A protein surface that mixes aromatic rings with charged side chains poses a chemical problem: a binder has to cover the greasy parts without stranding a charge away from water. The target here, a DUF7718 family protein from Natrialbaceae, presents such a surface across helices and loops, and the binder is a 117-residue nanobody (VHH). All structures and binding effects described here are predicted by computation, and none has been measured in a laboratory.

Target sequence: MTDELEPVWEDWTNGTTQPTARIQQRVYYDHPIVTEFCIQLEYNRAVHYDMDQPAFREVARFDHNIAPNRGHDIREEGLHMDLFPRTEHEKKVEDFPHVPLPYAPKWCRRFLEEQYEHYLGRFEQIAGVKRPERFYD

Starting nanobody: QVQLAESGGGLVQPGGSLRLSCSASGGIDSIGFMGWYRQAPGKQRELVASITFFKLVTTNYADSVKGRFTISRDNVEKRVYLEMNNLKPEDTAVYYCNAFAVDGNYWGQGTQVTVSS

Modelled complex:
């Protein structure tokens, strides 16, 4: 039996009616083993275009699958994070620390929560979109 | 048990500088990143700056402190520093050290920074 989760984090900028970004998480188990996960930072283009409906696009993704030939098994290969949009010269980030599989979904989520401004900025520059400015006291 | 020890807070006039330091002790084996959050009275705790503690070195700064604050690290001693320059009254807050390890999230007790004339 697998579990799926709703978006686990949202970012809002002043004056918007929709979140500007979110982190989505899916974690699948064959207890006690994590068999698959996907932790993904997404950008809401609807805020830039002032659309009524959300238009989320991938920005950065960690994934894992223990099944042979089904993708990336972090127990053998370590973490990597795919970047979007992909460019010819930049497709992923590597050299993450070793993270034991049971802790990996939470670790990946926290990394994205801490570093989201950088990766959203990268997305914006490549895709030609811009979030509203934040205001600080 | 893991402990974070902050130092370097205090009272300073606008335009002044302070340097915060934080060290981790007590069994933190695999720190992913360390950083600083702050909380002013009546406001939510907010990120000030963070830095990774692994091969990929990445920093993050709140927009309000970019160009004025610099985060740095000593990975061997498990210490993080925040150099705060051109301080403003708006920087007044309790500053909390944070360490996010592969096995947990840790917080210091906070150090007060007050910027007033």
């Amino acid at each position: 039996m697998t579990d799926e989760l709703e978006p686990v984090w949202e970012d809002w900028t002043n004056g918007t009616t929709q979140p500007t970004a979110r982190i989505q998480q899916r974690v699948y188990y064959d207890h006690p083993i994590v068999t698959e996960f996907c932790i993904q930072l997404e950008y809401n283009r609807a805020v830039h275009y002032d659309m009524d409906q959300p238009a989320f696009r991938e920005v950065a993704r960690f994934d894992h699958n223990i099944a042979p030939n089904r993708g990336h098994d972090i127990r053998e290969e370590g973490l990597h994070m795919d970047l979007f949009p992909r460019t010819e010269h930049e497709k992923k980030v590597e050299d993450f620390p070793h993270v034991p599989l049971p802790y990996a979904p939470k670790w990946c989520r926290r990394f994205l929560e801490e570093q989201y401004e950088h990766y959203l900025g990268r997305f914006e520059q490549i895709a030609g979109v811009k979030r509203p400015e934040r205001f600080y006291d | 048990q893991v402990q974070l020890a902050e130092s370097g807070g205090g009272l300073v006039q606008p335009g002044g500088s302070l340097r915060l330091s934080c060290s981790a002790s007590g069994g933190i084996d695999s720190i992913g990143f360390m950083g600083w959050y702050r909380q002013a009275p009546g406001k939510q705790r907010e990120l000030v700056a963070s830095i990774t503690f692994f091969k990929l070195v990445t920093t993050n700064y709140a927009d309000s402190v970019k160009g004025r604050f610099t985060i740095s690290r000593d990975n061997v001693e498990k210490r993080v520093y925040l150099e705060m320059n051109n301080l403003k009254p708006e920087d007044t807050a309790v500053y909390y050290c944070n360490a996010f390890a592969v096995d947990g999230n840790y917080w210091g007790q906070g150090t007060q920074v007050t910027v007033s004339s």

Residues are numbered sequentially along each chain, not by an antibody scheme. Each variant is built on the best design so far, called the incumbent, and compared with it. The starting nanobody, the first incumbent, has no reliably placed complex with the target.

## Variant 1: positions 32 and 102

G32→E + V102→G adds an acid to CDR1 and removes a hydrophobic side chain from CDR3. Neither original residue has a known partner. The pair is predicted to be deleterious. The binder's placement stays uncertain, so contacts offer no explanation, and the starting design stands.

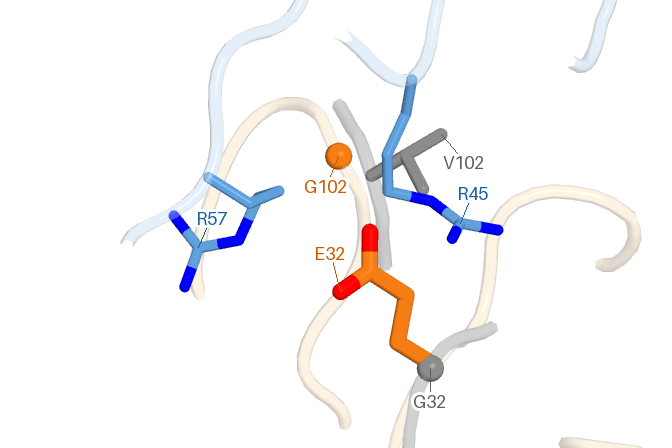
G32→E + V102→G near target R45 and R57, with the old binder laid onto the new pose; in close-ups, old side chains are gray, new ones orange and target residues blue. The close-ups each come from a single predicted structure, whose polar contacts are dashed; only those that persist from model to model count as bonds in the text.

## Variant 2: positions 32 and 50

G32→K + S50→R puts long, basic side chains into CDR1 and CDR2, replacing small residues with no assignable contacts. This variant is inferior by the score and is dropped. Again no dependable complex emerges to show why.

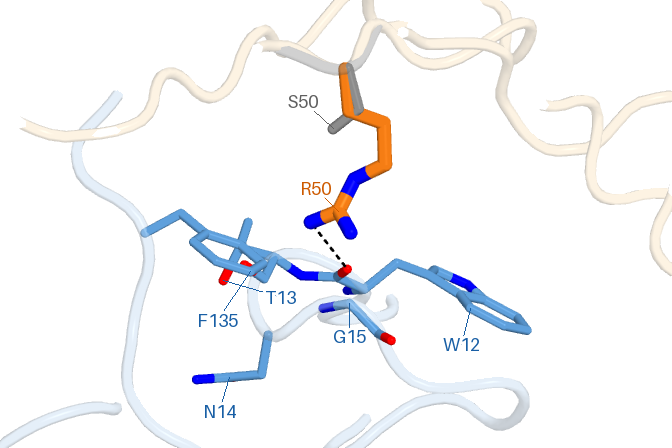
S50→R near target W12, T13, N14, G15 and F135, with the old binder laid onto the new pose.

## Variant 3: positions 54 and 59

F54→Y + T59→Q adds a hydroxyl to one CDR2 residue and lengthens another, neither with established contacts. The changes are expected to reduce affinity and are not kept. With docking still unresolved, the cost cannot be traced to either.

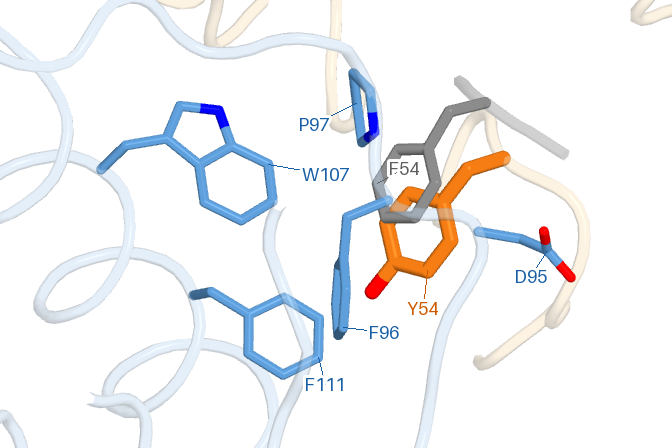
F54→Y with target D95, F96, P97, W107 and F111.

## Variant 4: positions 28 and 57

I28→T + V57→E makes two hydrophobic residues polar, in CDR1 and CDR2 respectively. What they originally touch is unknown. The result is predicted to be neutral. The variant has no trustworthy placement either, and the starting design remains the incumbent.

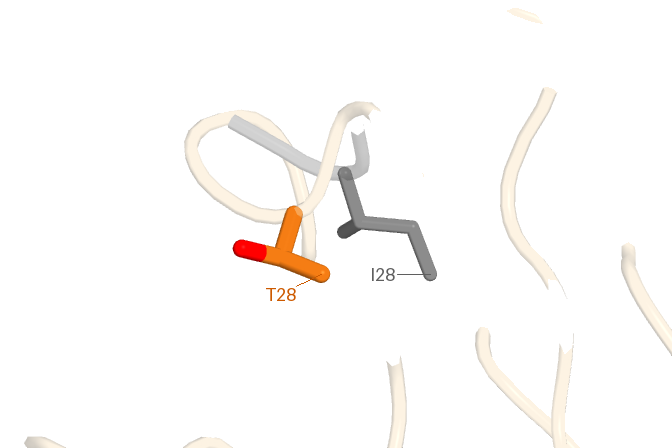
I28→T, with the old binder laid onto the new pose and no target residue near enough to draw.

## Variant 5: positions 100 and 105

F100→L + N105→E exchanges a ring for a smaller aliphatic side chain and an amide for an acid, both at CDR3 positions without defined partners. The pair is predicted to be beneficial and becomes the incumbent.

A credible interface now appears. Binder L100 lies against target W107 and R110, while binder E105 rests on that same arginine and forms a salt bridge with it. Arginine offers both a hydrocarbon stem and a charged tip, so a leucine and a glutamate plausibly complement it together. Their separate contributions are unknown.

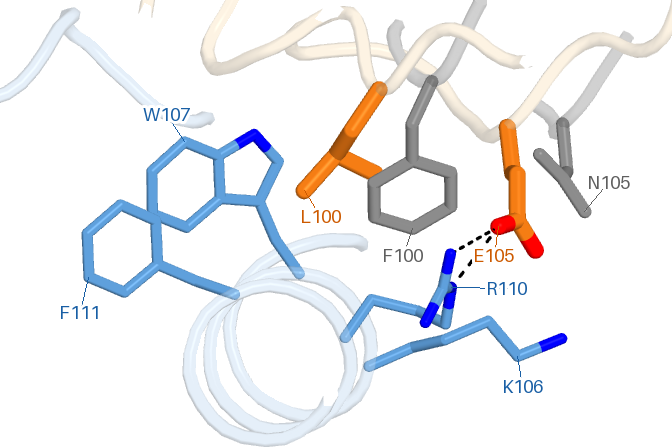
F100→L + N105→E with target K106, W107, R110 and F111.

## Variant 6: positions 33 and 50

F33→L + S50→Y shrinks one side chain and enlarges another. Binder F33, in CDR1, sits against target R110, F111 and E114. Binder S50, in CDR2, touches target E114 and hydrogen bonds to it and to Q115.

The variant is predicted to bind much more weakly and is discarded. Its placement is no longer reliable. Tyrosine may be too large for the serine's polar niche, although this pair alone cannot assign the loss.

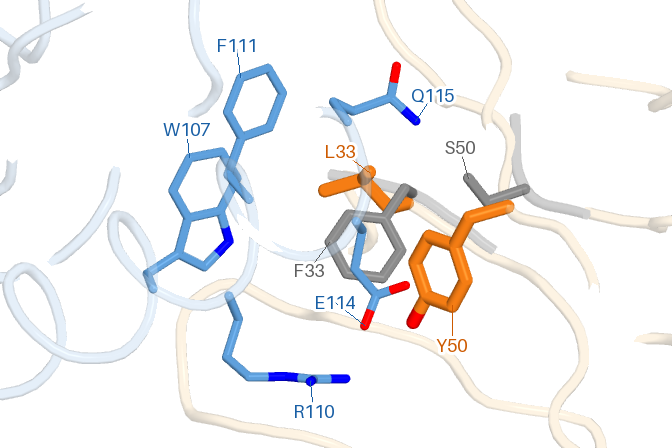
F33→L + S50→Y with target W107, R110, F111, E114 and Q115.

## Variant 7: position 50

S50→G removes the binder side chain that hydrogen bonds to target E114 and Q115. On its own, this mutation is predicted to be strongly deleterious, so the serine stays. The defined complex disappears. Glycine cannot cause crowding, which suggests that the hydroxyl matters, though added backbone flexibility could also contribute.

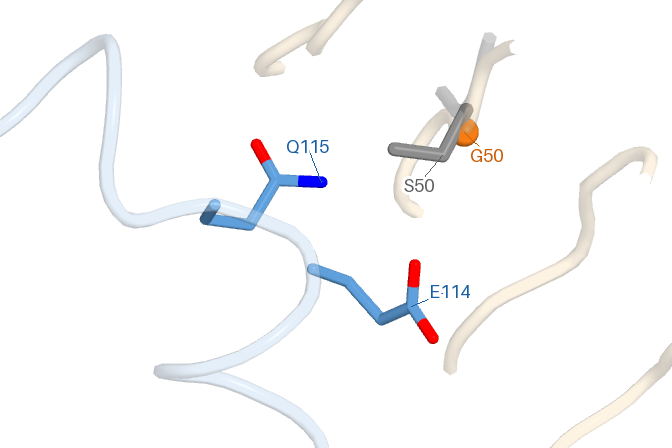
S50→G with target E114 and Q115.

## Variant 8: positions 52 and 98

T52→P + N98→Q alters a CDR2 threonine resting on target Q115 and a CDR3 asparagine that hydrogen bonds to target R110. A large drop in affinity is expected, and the incumbent holds. The variant fails to dock convincingly. Proline could distort the CDR2 backbone, or the longer glutamine could misplace its amide.

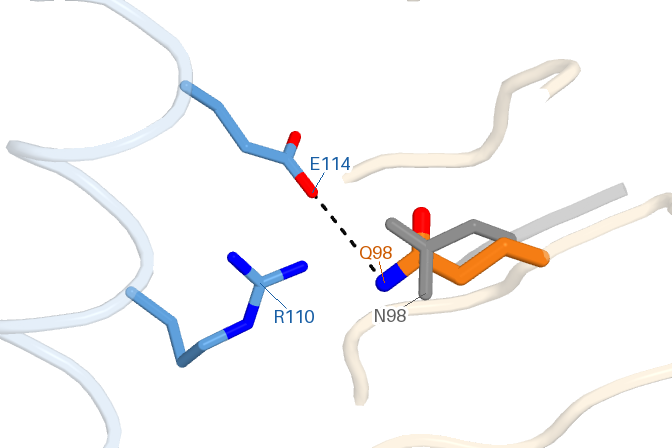
N98→Q with target R110 and E114.

## Variant 9: position 56

L56→T replaces a CDR2 leucine that leans on target V93 with a shorter, polar residue. The mutation is expected to enhance affinity and is carried forward.

Binder T56 hydrogen bonds to target D95 through both its side chain and its backbone. Elsewhere, binder F54 gains contact with target D95, binder L100 with target F111, and binder V102 with target P97. A short hydroxyl side chain probably suits this acidic loop better than leucine does, and may help seat the rest of the interface.

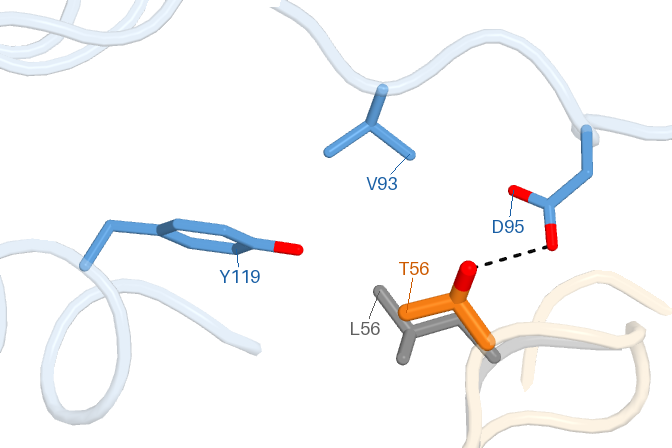
L56→T with target V93, D95 and Y119.

## Variant 10: positions 32 and 54

G32→D + F54→S makes both positions polar. Binder G32 only grazes target P97 and W107, whereas binder F54 nestles among target D95, F96, P97 and F111.

The combination is predicted to be very harmful and is rejected. No secure binding mode remains. Serine would leave a largely hydrophobic patch uncovered, and aspartate would bring charge beside nonpolar rings; either could account for the loss.

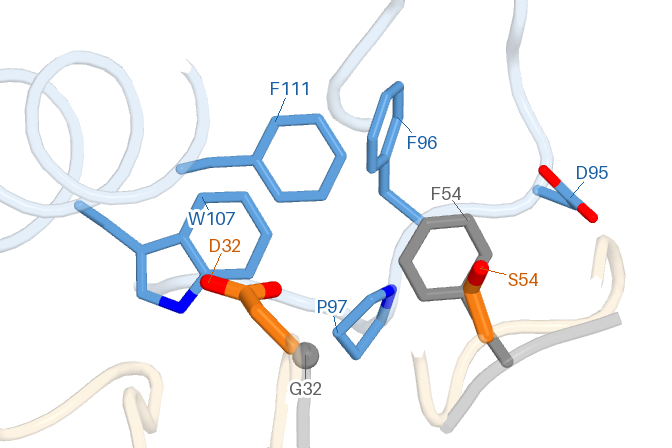
G32→D + F54→S with target D95, F96, P97, W107 and F111, the variant laid onto the earlier design's pose.

## Variant 11: positions 33 and 103

F33→Y + D103→V adds a hydroxyl to the binder ring that meets target R110, F111 and E114, and removes the CDR3 acid lying against target Y103. By the score, this variant is far inferior, and it is set aside. Its docking becomes uncertain. Position 33 may lack room for a hydroxyl, or valine may be a poor substitute for the aspartate.

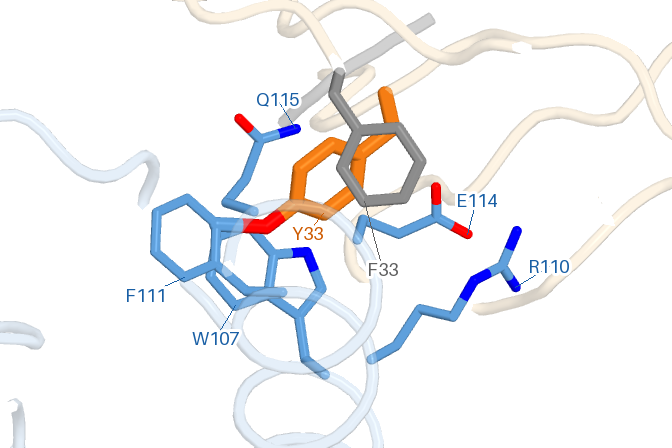
F33→Y with target W107, R110, F111, E114 and Q115.

## Variant 12: positions 32 and 103

G32→I + D103→M installs hydrophobic side chains in place of the binder glycine skimming target P97 and W107 and the binder aspartate touching target Y103. Much weaker binding is predicted, leaving the incumbent unchanged.

The complex again loses definition. Every substitution of binder G32 or D103 belongs to a losing variant, which hints that the first needs to stay tiny and the second polar. Neither is changed alone, so both readings are tentative.

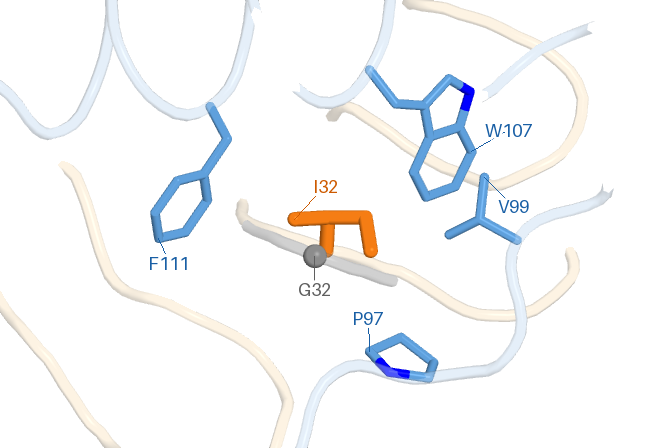
G32→I with target P97, V99, W107 and F111.

## Variant 13: positions 31 and 54

I31→W + F54→T adds a ring to CDR1 and takes one from CDR2. Binder I31 merely brushes target P97, while binder F54 covers target D95, F96, P97 and F111. The exchange is predicted to be harmful and is not adopted.

Here the complex is still interpretable. Binder W31 makes only glancing contact with target P97 and W107, and binder T54 has no consistent partner. Binder N98 gains a hydrogen bond to target R110, but binder N60 loses contact with target E117. The likeliest reading is that a tryptophan at the rim cannot replace the phenylalanine's packing.

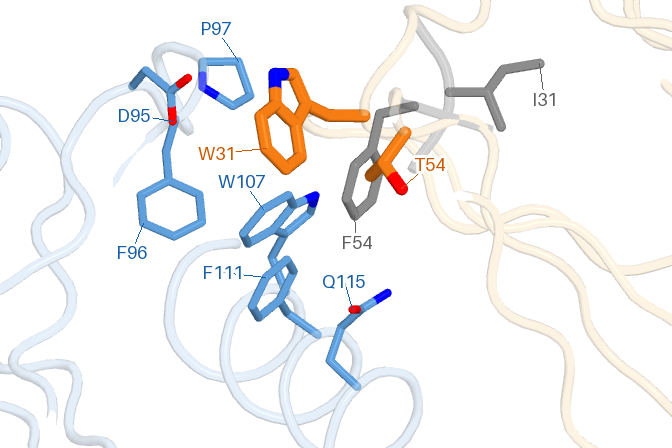
I31→W + F54→T with target D95, F96, P97, W107, F111 and Q115, the old binder laid onto the new pose.

## Variant 14: position 56

T56→K puts a positive charge where the binder's threonine hydrogen bonds to target D95. This is expected to reduce affinity sharply, and the threonine is retained. The model no longer settles on a complex. Although lysine could in principle pair with aspartate, its long, flexible chain probably cannot reproduce threonine's close hydrogen bonding.

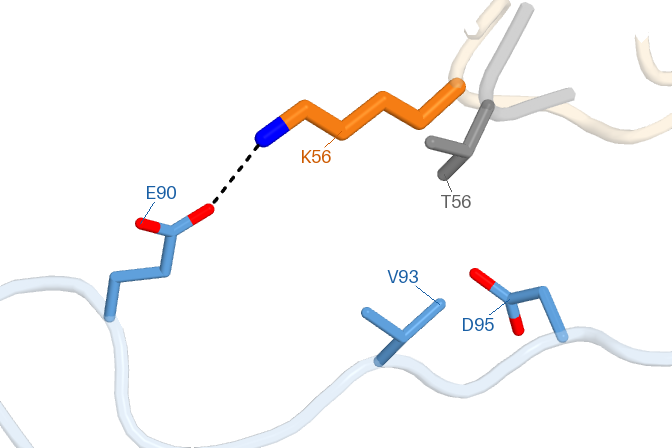
T56→K with target E90, V93 and D95.

## Variant 15: positions 98 and 102

N98→D + V102→N changes two CDR3 residues. In the current incumbent, binder N98 has only marginal contact with target R110 and E114, while binder V102 lies along target P97, H98, V99 and P100.

The pair is predicted to be strongly deleterious and is abandoned. Confidence in the docking is lost. Asparagine may suit that mostly nonpolar loop poorly, and the new aspartate could be repelled by target E114 despite the nearby arginine.

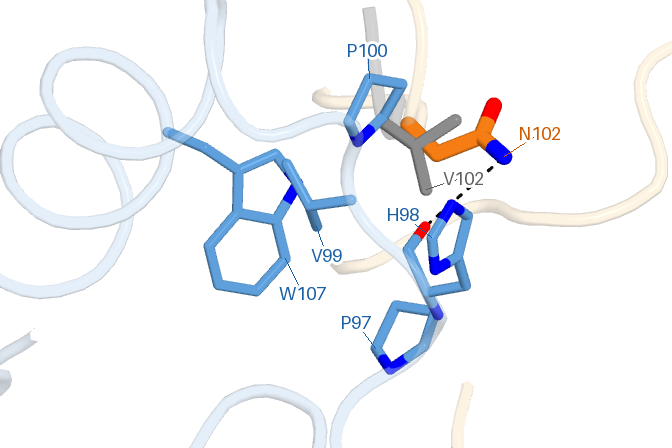
V102→N with target P97, H98, V99, P100 and W107.

## Variant 16: positions 33 and 53

F33→L + F53→M replaces two rings with aliphatic side chains. Binder F33 contacts target R110, F111 and E114, whereas binder F53, in CDR2, has no persistent partner. The variant is predicted to bind much more tightly and becomes the incumbent.

Binder L33 now meets target F111, E114 and Q115, and binder M53 remains without a steady contact. Binder L47 and N60 gain packing against target E114. Binder S50 stops packing on that glutamate and shifts its hydrogen bond to the glutamate's backbone, while binder T52 leaves target Q115.

Leucine may let the helix settle more comfortably against the nanobody, though an indirect effect of methionine cannot be excluded. Since F33→L also occurs in variant 6, S50→Y looks the likelier cause of that loss.

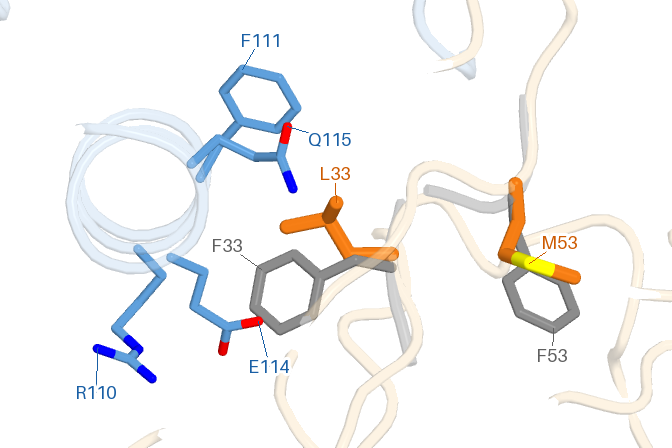
F33→L + F53→M with target R110, F111, E114 and Q115.

## What the target wants

Variant 16 is the best design overall. It carries F33→L + F53→M + L56→T + F100→L + N105→E, has a confidently modelled interface, and is far superior to the start by the score.

Final nanobody: QVQLAESGGGLVQPGGSLRLSCSASGGIDSIGLMGWYRQAPGKQRELVASITMFKTVTTNYADSVKGRFTISRDNVEKRVYLEMNNLKPEDTAVYYCNALAVDGEYWGQGTQVTVSS

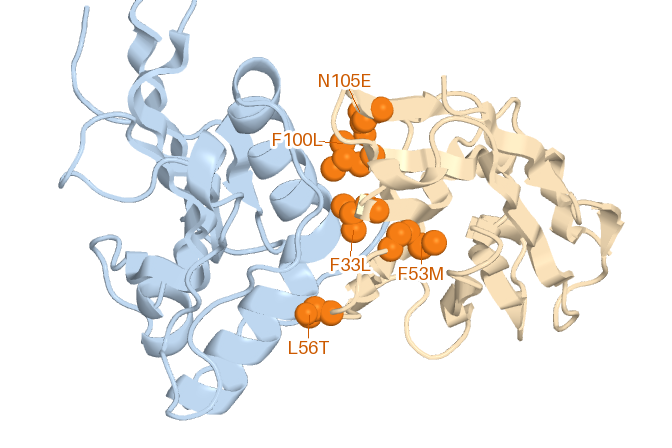
The whole final complex, with the target pale blue, the binder pale orange and side chains that differ from the start as orange spheres.

The predictions favor well-fitted hydrophobic side chains over the target's nonpolar center. Binder L33 and L100 meet target F111, with L100 also covering W107 and R110, and the backbone of binder A101 hydrogen bonds to target W107. Binder F54 spans target F96, P97 and F111, and binder V102 follows the target loop from P97 to P100.

Around this center, they favor short hydroxyl side chains and a well-placed acid: binder T56 at target D95, binder S50 at target Q115 and the E114 backbone, and binder E105 at target R110, even though target E114 is close by. The evidence is most direct at positions 50 and 56, where single mutations isolate the effect.

The framework also participates in the model, although these contacts are untested by mutation. Binder Y37 hydrogen bonds to target R110 and E114, and binder N60 to the target backbone at E114 and E117. Binder K66 forms a salt bridge with target E117, as binder D63 does with target R134.

The predictions argue against removing the hydroxyl at binder position 50 or placing lysine at 56. Less certainly, because the mutations come in pairs, they disfavor bulk at 50, small polar residues at 54 or 102, tyrosine at 33, proline at 52, and replacing binder G32, N98 or D103.